Designing a minibinder against magnesium-dependent phosphatase 1

A tryptophan, in a loop crowded with other aromatic side chains, marks this site on the target, magnesium-dependent phosphatase 1. The binder has 69 residues and three helices.

Target sequence: MAKPKLIVFDLDYTLWPFWVDTHVDPLPQGQKWRRGLQLGVASRTGEVSGANQLLSLYNLNQYLSLKEIYPGSKVTHFNKLKADSGVQFSEMMFFDDEQRNITDVSRLGVHCVLVPNGVTMKLIREELVKFSQRRPVT

Starting binder: EALFTQYVRTRRAQLRAEIAAARSPAERRRLERNLAELERLNRRFEAAGGTDETFQTGRFFREVLEVAG

Folding the sequences together gives this model.
Amino acid sequence: MAKPKLIVFDLDYTLWPFWVDTHVDPLPQGQKWRRGLQLGVASRTGEVSGANQLLSLYNLNQYLSLKEIYPGSKVTHFNKLKADSGVQFSEMMFFDDEQRNITDVSRLGVHCVLVPNGVTMKLIREELVKFSQRRPVT
Amino acid sequence: EALFTQYVRTRRAQLRAEIAAARSPAERRRLERNLAELERLNRRFEAAGGTDETFQTGRFFREVLEVAG
């Protein structure tokens, strides 16, 4: 059963401010991954300091193995994510609210999902099924 | 007070100070765009209910690790 080894999220208008429909028990202290899954973020914001301040304020760094936050094409972000994680592009999943990012990153072989109204756990579950099947269209 | 509101207040003050100290019109315009983006994000947060309970990204990440891991 094929599962992604790295799931990457855009920040603005993908994660915040939309997340209101999920609850889970707290993650055991000190764990950033589960069964070989890592989580990361890729953001083109010019507000690098602000984005990192927000991540720290909400204690989100405890969940993130990788962060790439700086302006420029997300191709640059994903090349760095591959280099730092050792995960192949075909083993990655990516959620972003902007089509240009989806277009650019999907050309690398990453399973990309356009989320113009934010990401939900329902969508995550649906895309996991698609990922486990023969390279579905997205 | 929601932590996101605290973040916005802090970043707004920082950006306003940077704008006042800007050394070029281009730098000032860039910083003003960043401030405008911060204010737009805050308006969406407030429209979504404006509390840490409505902004629960940590719970989302925990569930993703459980379901996909």

All structures and outcomes here are computed rather than measured, and real binding may differ. Each variant is built on and compared with the running best, initially the starting binder. Residues belong to the binder unless assigned to the target.

What does p.Tyr7Ile + p.Gly69Glu do?

Prediction: The pair is predicted to weaken binding. In helix 1, Tyr7 lies against target Gly50, Gln53 and Leu54 and hydrogen-bonds to that glycine's backbone, which an isoleucine side chain cannot do. The backbone of terminal Gly69 bonds to target Lys3. The variant cannot be placed reliably, so its contacts are unknown.

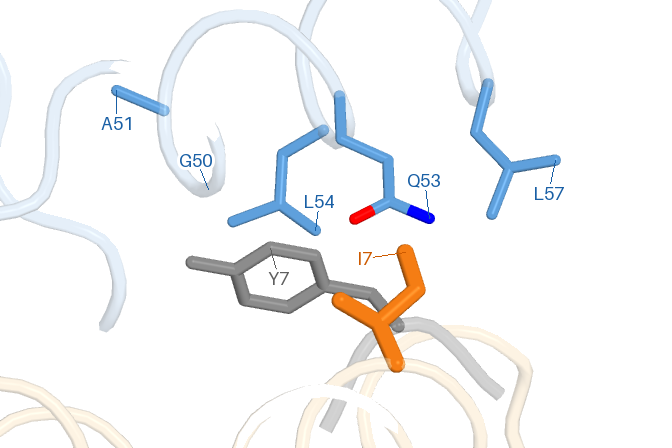
The p.Tyr7Ile replacement, old side chain gray and new orange, with target Gly50, Gln53 and Leu54 in blue. In every panel, a dashed line is a polar contact in that particular model; the discussion ignores those that don't recur across predictions.

How does p.Asn34His + p.Asp52Val + p.Phe61Ala fare?

Prediction: Binding is predicted to stay about the same, and the running best stands. In helix 3, Ala61 keeps only target Tyr63 from the hydrophobic cluster around Phe61, while loop residue 52 loses its hydrogen bond to target Tyr58. In helix 2, His34 adds one to the backbone of target Gly46, perhaps offsetting those losses.

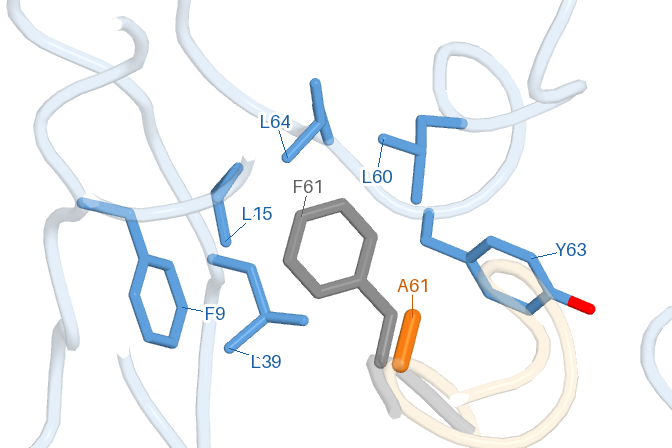
The p.Phe61Ala replacement among target Phe9, Leu15, Leu39 and Tyr63.

What follows from p.Leu41Met + p.Phe55Met + p.Glu63Phe?

Prediction: This variant is predicted to bind better and becomes the running best. In helix 3, Glu63 touches only target Met121, whereas Phe63 also covers target Ile124 and Arg125, a surface plausibly suited to an uncharged ring. Met55 trades target Trp16 and Tyr58 for target Phe18 and Trp19, and Met41 in helix 2 stays against target Trp16. No replacement can be credited alone.

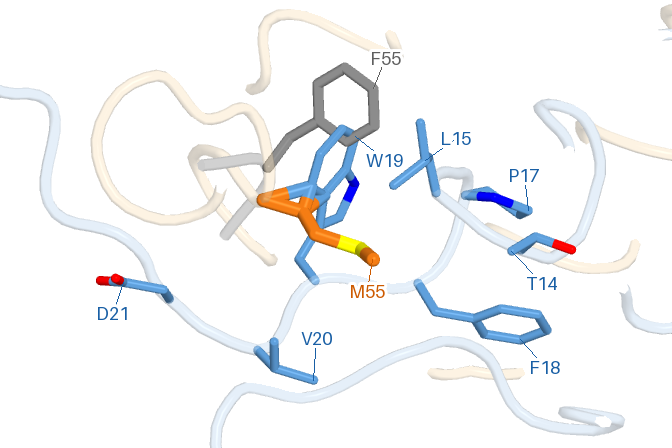
The p.Phe55Met replacement beside target Pro17, Phe18 and Trp19.

What happens with p.Leu3His + p.Phe61Pro?

Prediction: Much weaker binding is predicted, with no dependable placement of the binder. Leu3 in helix 1 normally rests on target Leu57 and Tyr58, and histidine is more polar. Proline removes the Phe61 ring and may also distort helix 3, a risk the earlier alanine does not carry.

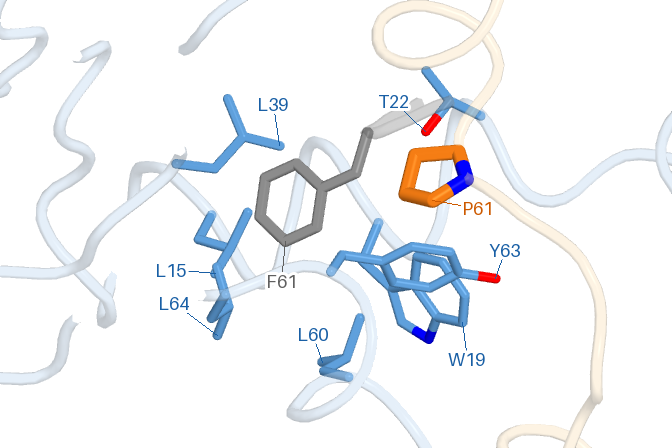
The p.Phe61Pro replacement near target Leu15, Leu60 and Tyr63.

How does p.Ala2Ser + p.Thr54Pro compare?

Prediction: It is predicted to strengthen binding greatly and is carried forward. Direct contacts do not explain this, since neither new residue touches the target steadily and Thr54 only grazes target Trp19. Proline may steady the start of helix 3, close to where Asp52 regains its hydrogen bond to target Tyr58, but Ser2 could also contribute.

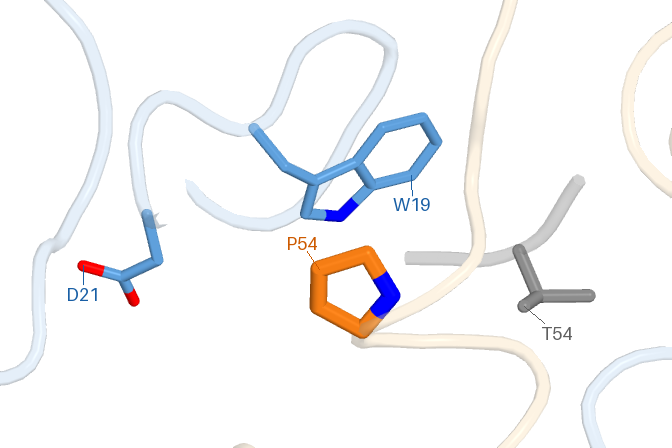
The p.Thr54Pro replacement near target Trp19 and Asp21, with the old binder overlaid on the new pose.

What comes of p.Arg40Ala + p.Met41Val + p.Arg62Leu + p.Ala68Val?

Prediction: The variant is predicted to bind far worse. Val41 loses target Pro17, although its backbone and that of Ala40 bond to target Tyr13. Leu62 keeps target Tyr63, and Val68 adds target Pro4 and Leu37. The contacts hardly explain so large a decline; valine's poor fit to helices may matter.

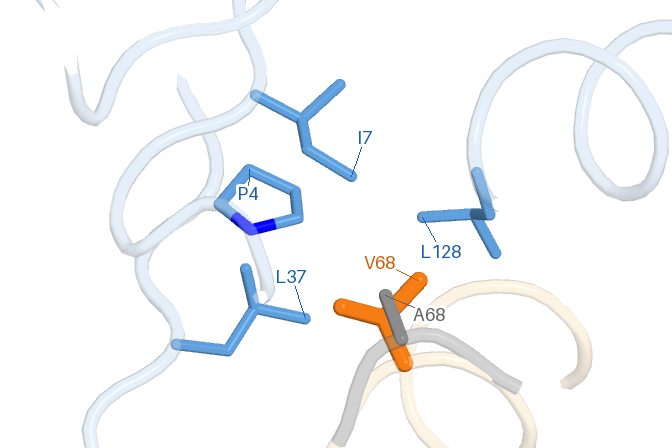
The p.Ala68Val replacement among target Pro4, Leu37 and Leu128.

What about p.Thr51Tyr + p.Gln56Phe + p.Val64Met + p.Val67Glu?

Prediction: Together they are predicted to weaken binding sharply. Both new rings merely brush target Val20. In helix 3, Met64 exchanges target Phe9 for target Ile7 and Leu39, and Glu67 gives up valine's contact with target Leu128. A charge probably suits that nonpolar patch poorly.

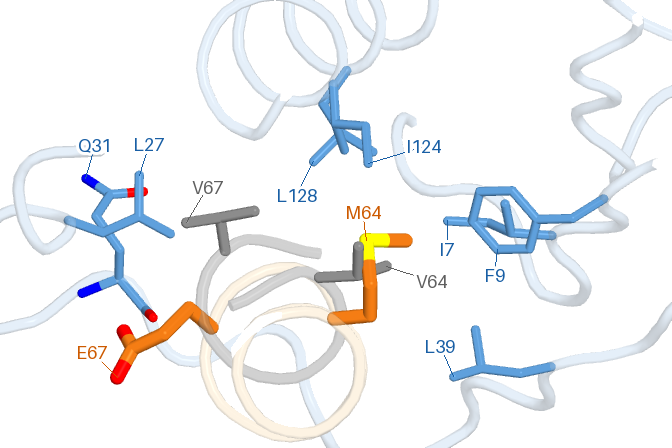
The p.Val64Met + p.Val67Glu replacements near target Phe9, Ile124 and Leu128.

Does p.Tyr7Phe + p.Glu37Val + p.Arg59Leu change anything?

Prediction: Far worse binding is predicted. Phe7 retains the packing against target Gly50 and Leu54, but Val37 in helix 2 cannot make glutamate's hydrogen bond to target Tyr13. In helix 3, residue 59 shifts from target Met121 to target Pro26, and Val64 leaves target Phe9, suggesting a less snug helix.

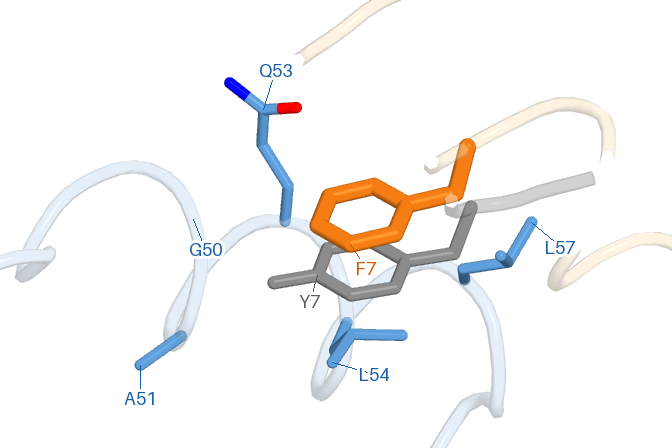
The p.Tyr7Phe replacement against target Gly50, Gln53 and Leu54.

Where does p.Leu15Asn + p.Met41Lys lead?

Prediction: The pair is predicted to bind much worse, and its position on the target is uncertain. In the running best, Leu15 of helix 1 leans on target Glu47, and Met41 on target Asp12, Tyr13 and Pro17. Making both polar may undermine the packing of two helices at once.

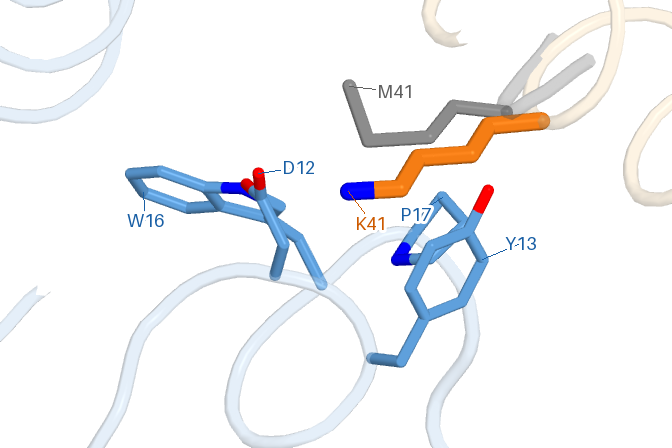
The p.Met41Lys replacement overlaid on the earlier pose, near target Asp12, Tyr13 and Pro17.

What does p.Arg11Thr + p.Met41Lys + p.Glu66Trp + p.Gly69Gln do?

Prediction: This set is predicted to weaken binding. Lys41 keeps methionine's neighbours and forms a salt bridge with target Asp12, but the short Thr11 in helix 1 loses arginine's bridge to target Glu47. Trp66 finds no lasting partner, while Gln69 adds target Trp33. The new charge pair may not repay the lost one.

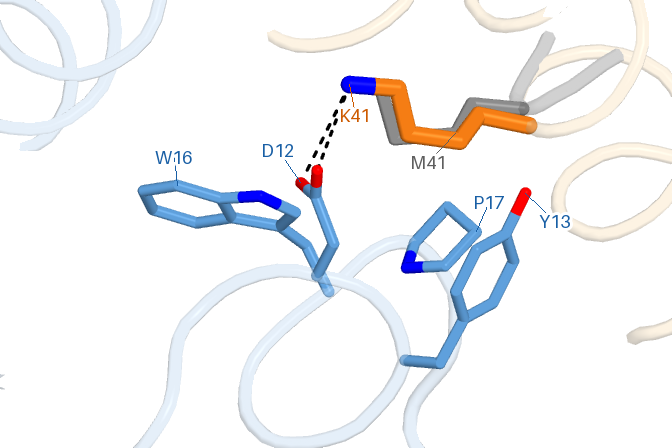
The p.Met41Lys replacement beside target Asp12, Tyr13 and Pro17.

How does p.Phe4Ile + p.Tyr7Gln + p.Glu37Leu + p.Phe61Tyr fare?

Prediction: It is predicted to bind far worse, and no trustworthy arrangement emerges. Helix 1 loses both rings that meet target Leu54, Leu37 lacks the group that bonds to target Tyr13, and Tyr61 adds a hydroxyl at a position facing mostly leucines. Any of these could contribute.

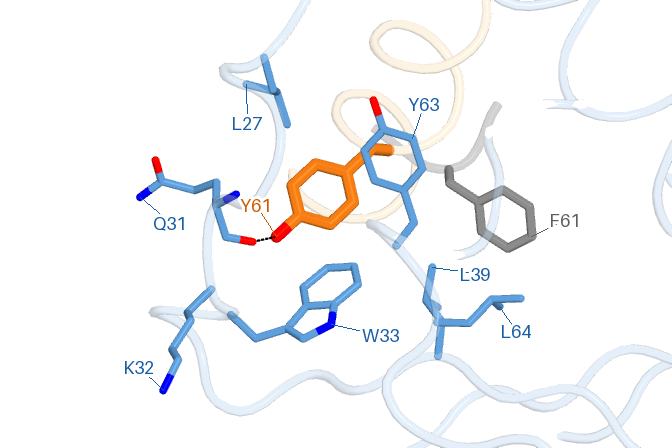
The p.Phe61Tyr replacement with target Trp33, Leu39 and Tyr63.

What is the effect of p.Met41Arg + p.Gln56Tyr?

Prediction: Binding is predicted to weaken greatly. Arg41 forms a salt bridge with target Asp12 and a hydrogen bond with target Thr45, but abandons target Tyr13 and Pro17. Tyr56 only skims target Trp19. As with lysine, pairing charges here seems no substitute for a nonpolar side chain.

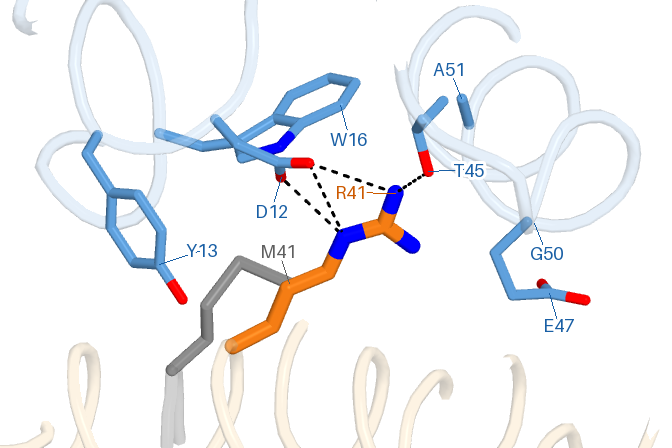
The p.Met41Arg replacement near target Asp12, Tyr13 and Thr45.

What happens with p.Leu3Arg + p.Phe60His?

Prediction: This variant is predicted to bind much worse. In helix 3, Phe60 nestles among target Phe9, Leu15, Val119, Met121 and Ile124, whereas the smaller, more polar histidine reaches only target Trp19 and Met121. Arg3 keeps leucine's partners and adds hydrogen bonds to the target backbone, so the vacated pocket is the likelier cause.

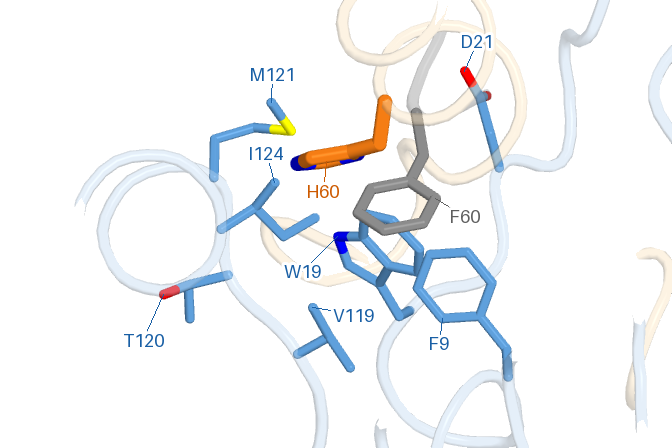
The p.Phe60His replacement among target Phe9, Trp19, Met121 and Ile124.

How does p.Phe4Asn + p.Phe45Leu compare?

Prediction: Much weaker binding is predicted. Asn4 hydrogen-bonds to target Trp16, Trp19 and Tyr58 but gives up the ring's packing against target Pro17 and Leu54. In helix 2, residue 45 moves from target Pro17 to target Trp16. The polar bonds apparently fail to make up for the lost aromatic cover.

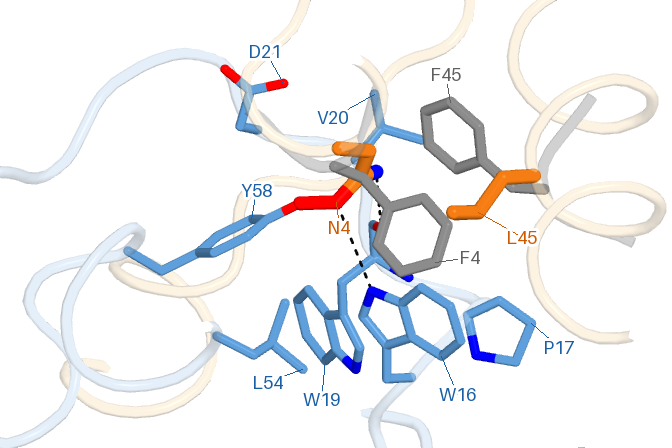
The p.Phe4Asn + p.Phe45Leu replacements around target Trp16, Pro17 and Tyr58.

What follows from p.Glu37Arg + p.Arg44Ala + p.Phe63Leu + p.Gly69Ala?

Prediction: The combination is predicted to bind worse. Arg37 loses the hydrogen bond to target Tyr13, and Ala44 is too short to lie along target Tyr13 and Phe18, which may loosen helix 2. Leu63 swaps target Ile124 and Arg125 for target Thr22 and Val24, while Ala69 keeps the backbone bond to target Lys3.

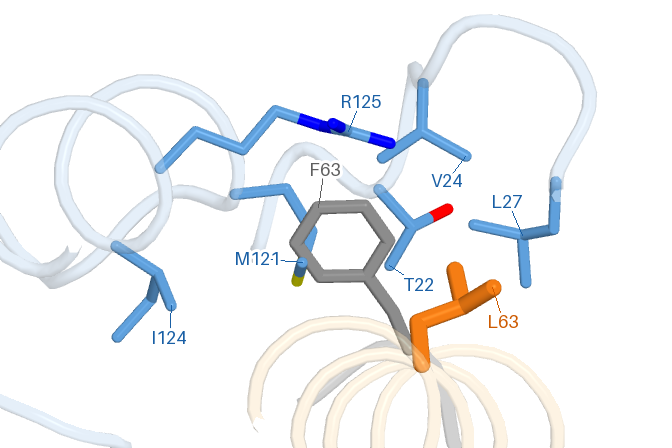
The p.Phe63Leu replacement near target Thr22, Val24 and Met121.

What comes of p.Gln14Glu + p.Met41Leu + p.Phe63Ser + p.Glu66Ala?

Prediction: These replacements are predicted to strengthen binding and join the running best. Glu14 in helix 1 preserves a hydrogen bond to target Gln53, Leu41 keeps methionine's partners, and Ala66 settles against target Leu27. Ser63 retains only target Met121, so a ring there appears dispensable. Elsewhere, Asn34 gains target Gly46 and Arg44 gains target Pro17, hinting at a better seated helix 2, though the cause is unclear.

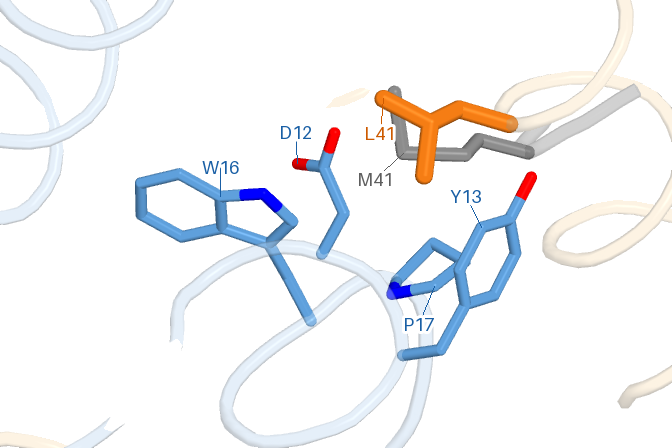
The p.Met41Leu replacement beside target Asp12, Tyr13 and Pro17.

What does p.Arg40Lys + p.Phe61Trp + p.Arg62Glu do?

Prediction: It is predicted to weaken binding. Lys40 packs against target Tyr13, and Glu62 maintains the hydrogen bond to target Tyr63. The bulkier Trp61 keeps most of the hydrophobic cluster but loses target Leu64, while Asn34 leaves target Gly46. A shift in overall fit is one possible explanation.

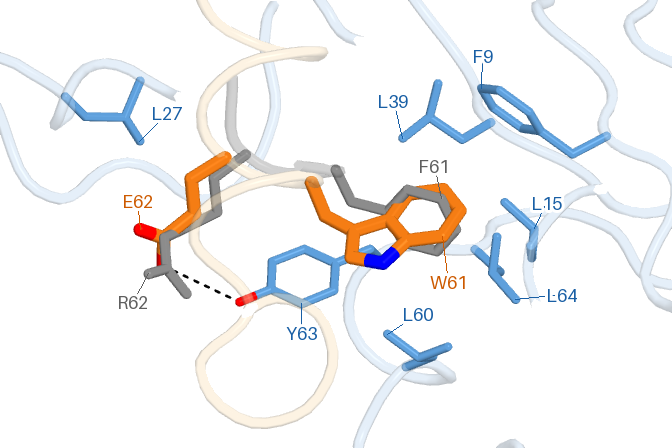
The p.Phe61Trp + p.Arg62Glu replacements among target Phe9, Leu27, Tyr63 and Leu64.

The overall best design carries p.Ala2Ser + p.Gln14Glu + p.Thr54Pro + p.Phe55Met + p.Glu63Ser + p.Glu66Ala, with position 41 back to leucine. It is predicted to bind far better than the starting binder, and its interface is modelled with confidence.

Its sequence: ESLFTQYVRTRRAELRAEIAAARSPAERRRLERNLAELERLNRRFEAAGGTDEPMQTGRFFRSVLAVAG

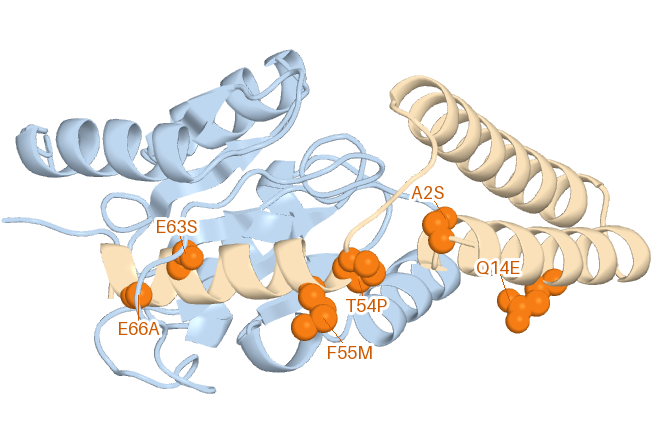
The whole final complex, target pale blue and binder pale orange, with side chains that differ from the start as orange spheres.

The predictions favor a largely hydrophobic interface across all three helices, although grouped replacements make each preference an inference. In helix 1, they favor Leu3 and the rings of Phe4 and Tyr7 around target Pro17, Leu54 and Leu57, with Arg11 pairing with target Glu47. In helix 2, they favor leucine or methionine at 41, a hydrogen-bonding glutamate at 37, and the large Arg44 and Phe45 over the target's aromatic loop.

In helix 3, they favor Pro54, tested only alongside Ser2, then Phe60 between target Phe9 and Ile124, and compact nonpolar residues at 64, 67 and 68. Phe61 fills the neighbouring cluster, though alanine is tolerated in one combination, and position 63 accepts phenylalanine or serine. The predictions argue against positive charge at 41, negative charge at 67, proline at 61, and polar side chains at 4 or 60, even when new hydrogen bonds or salt bridges appear.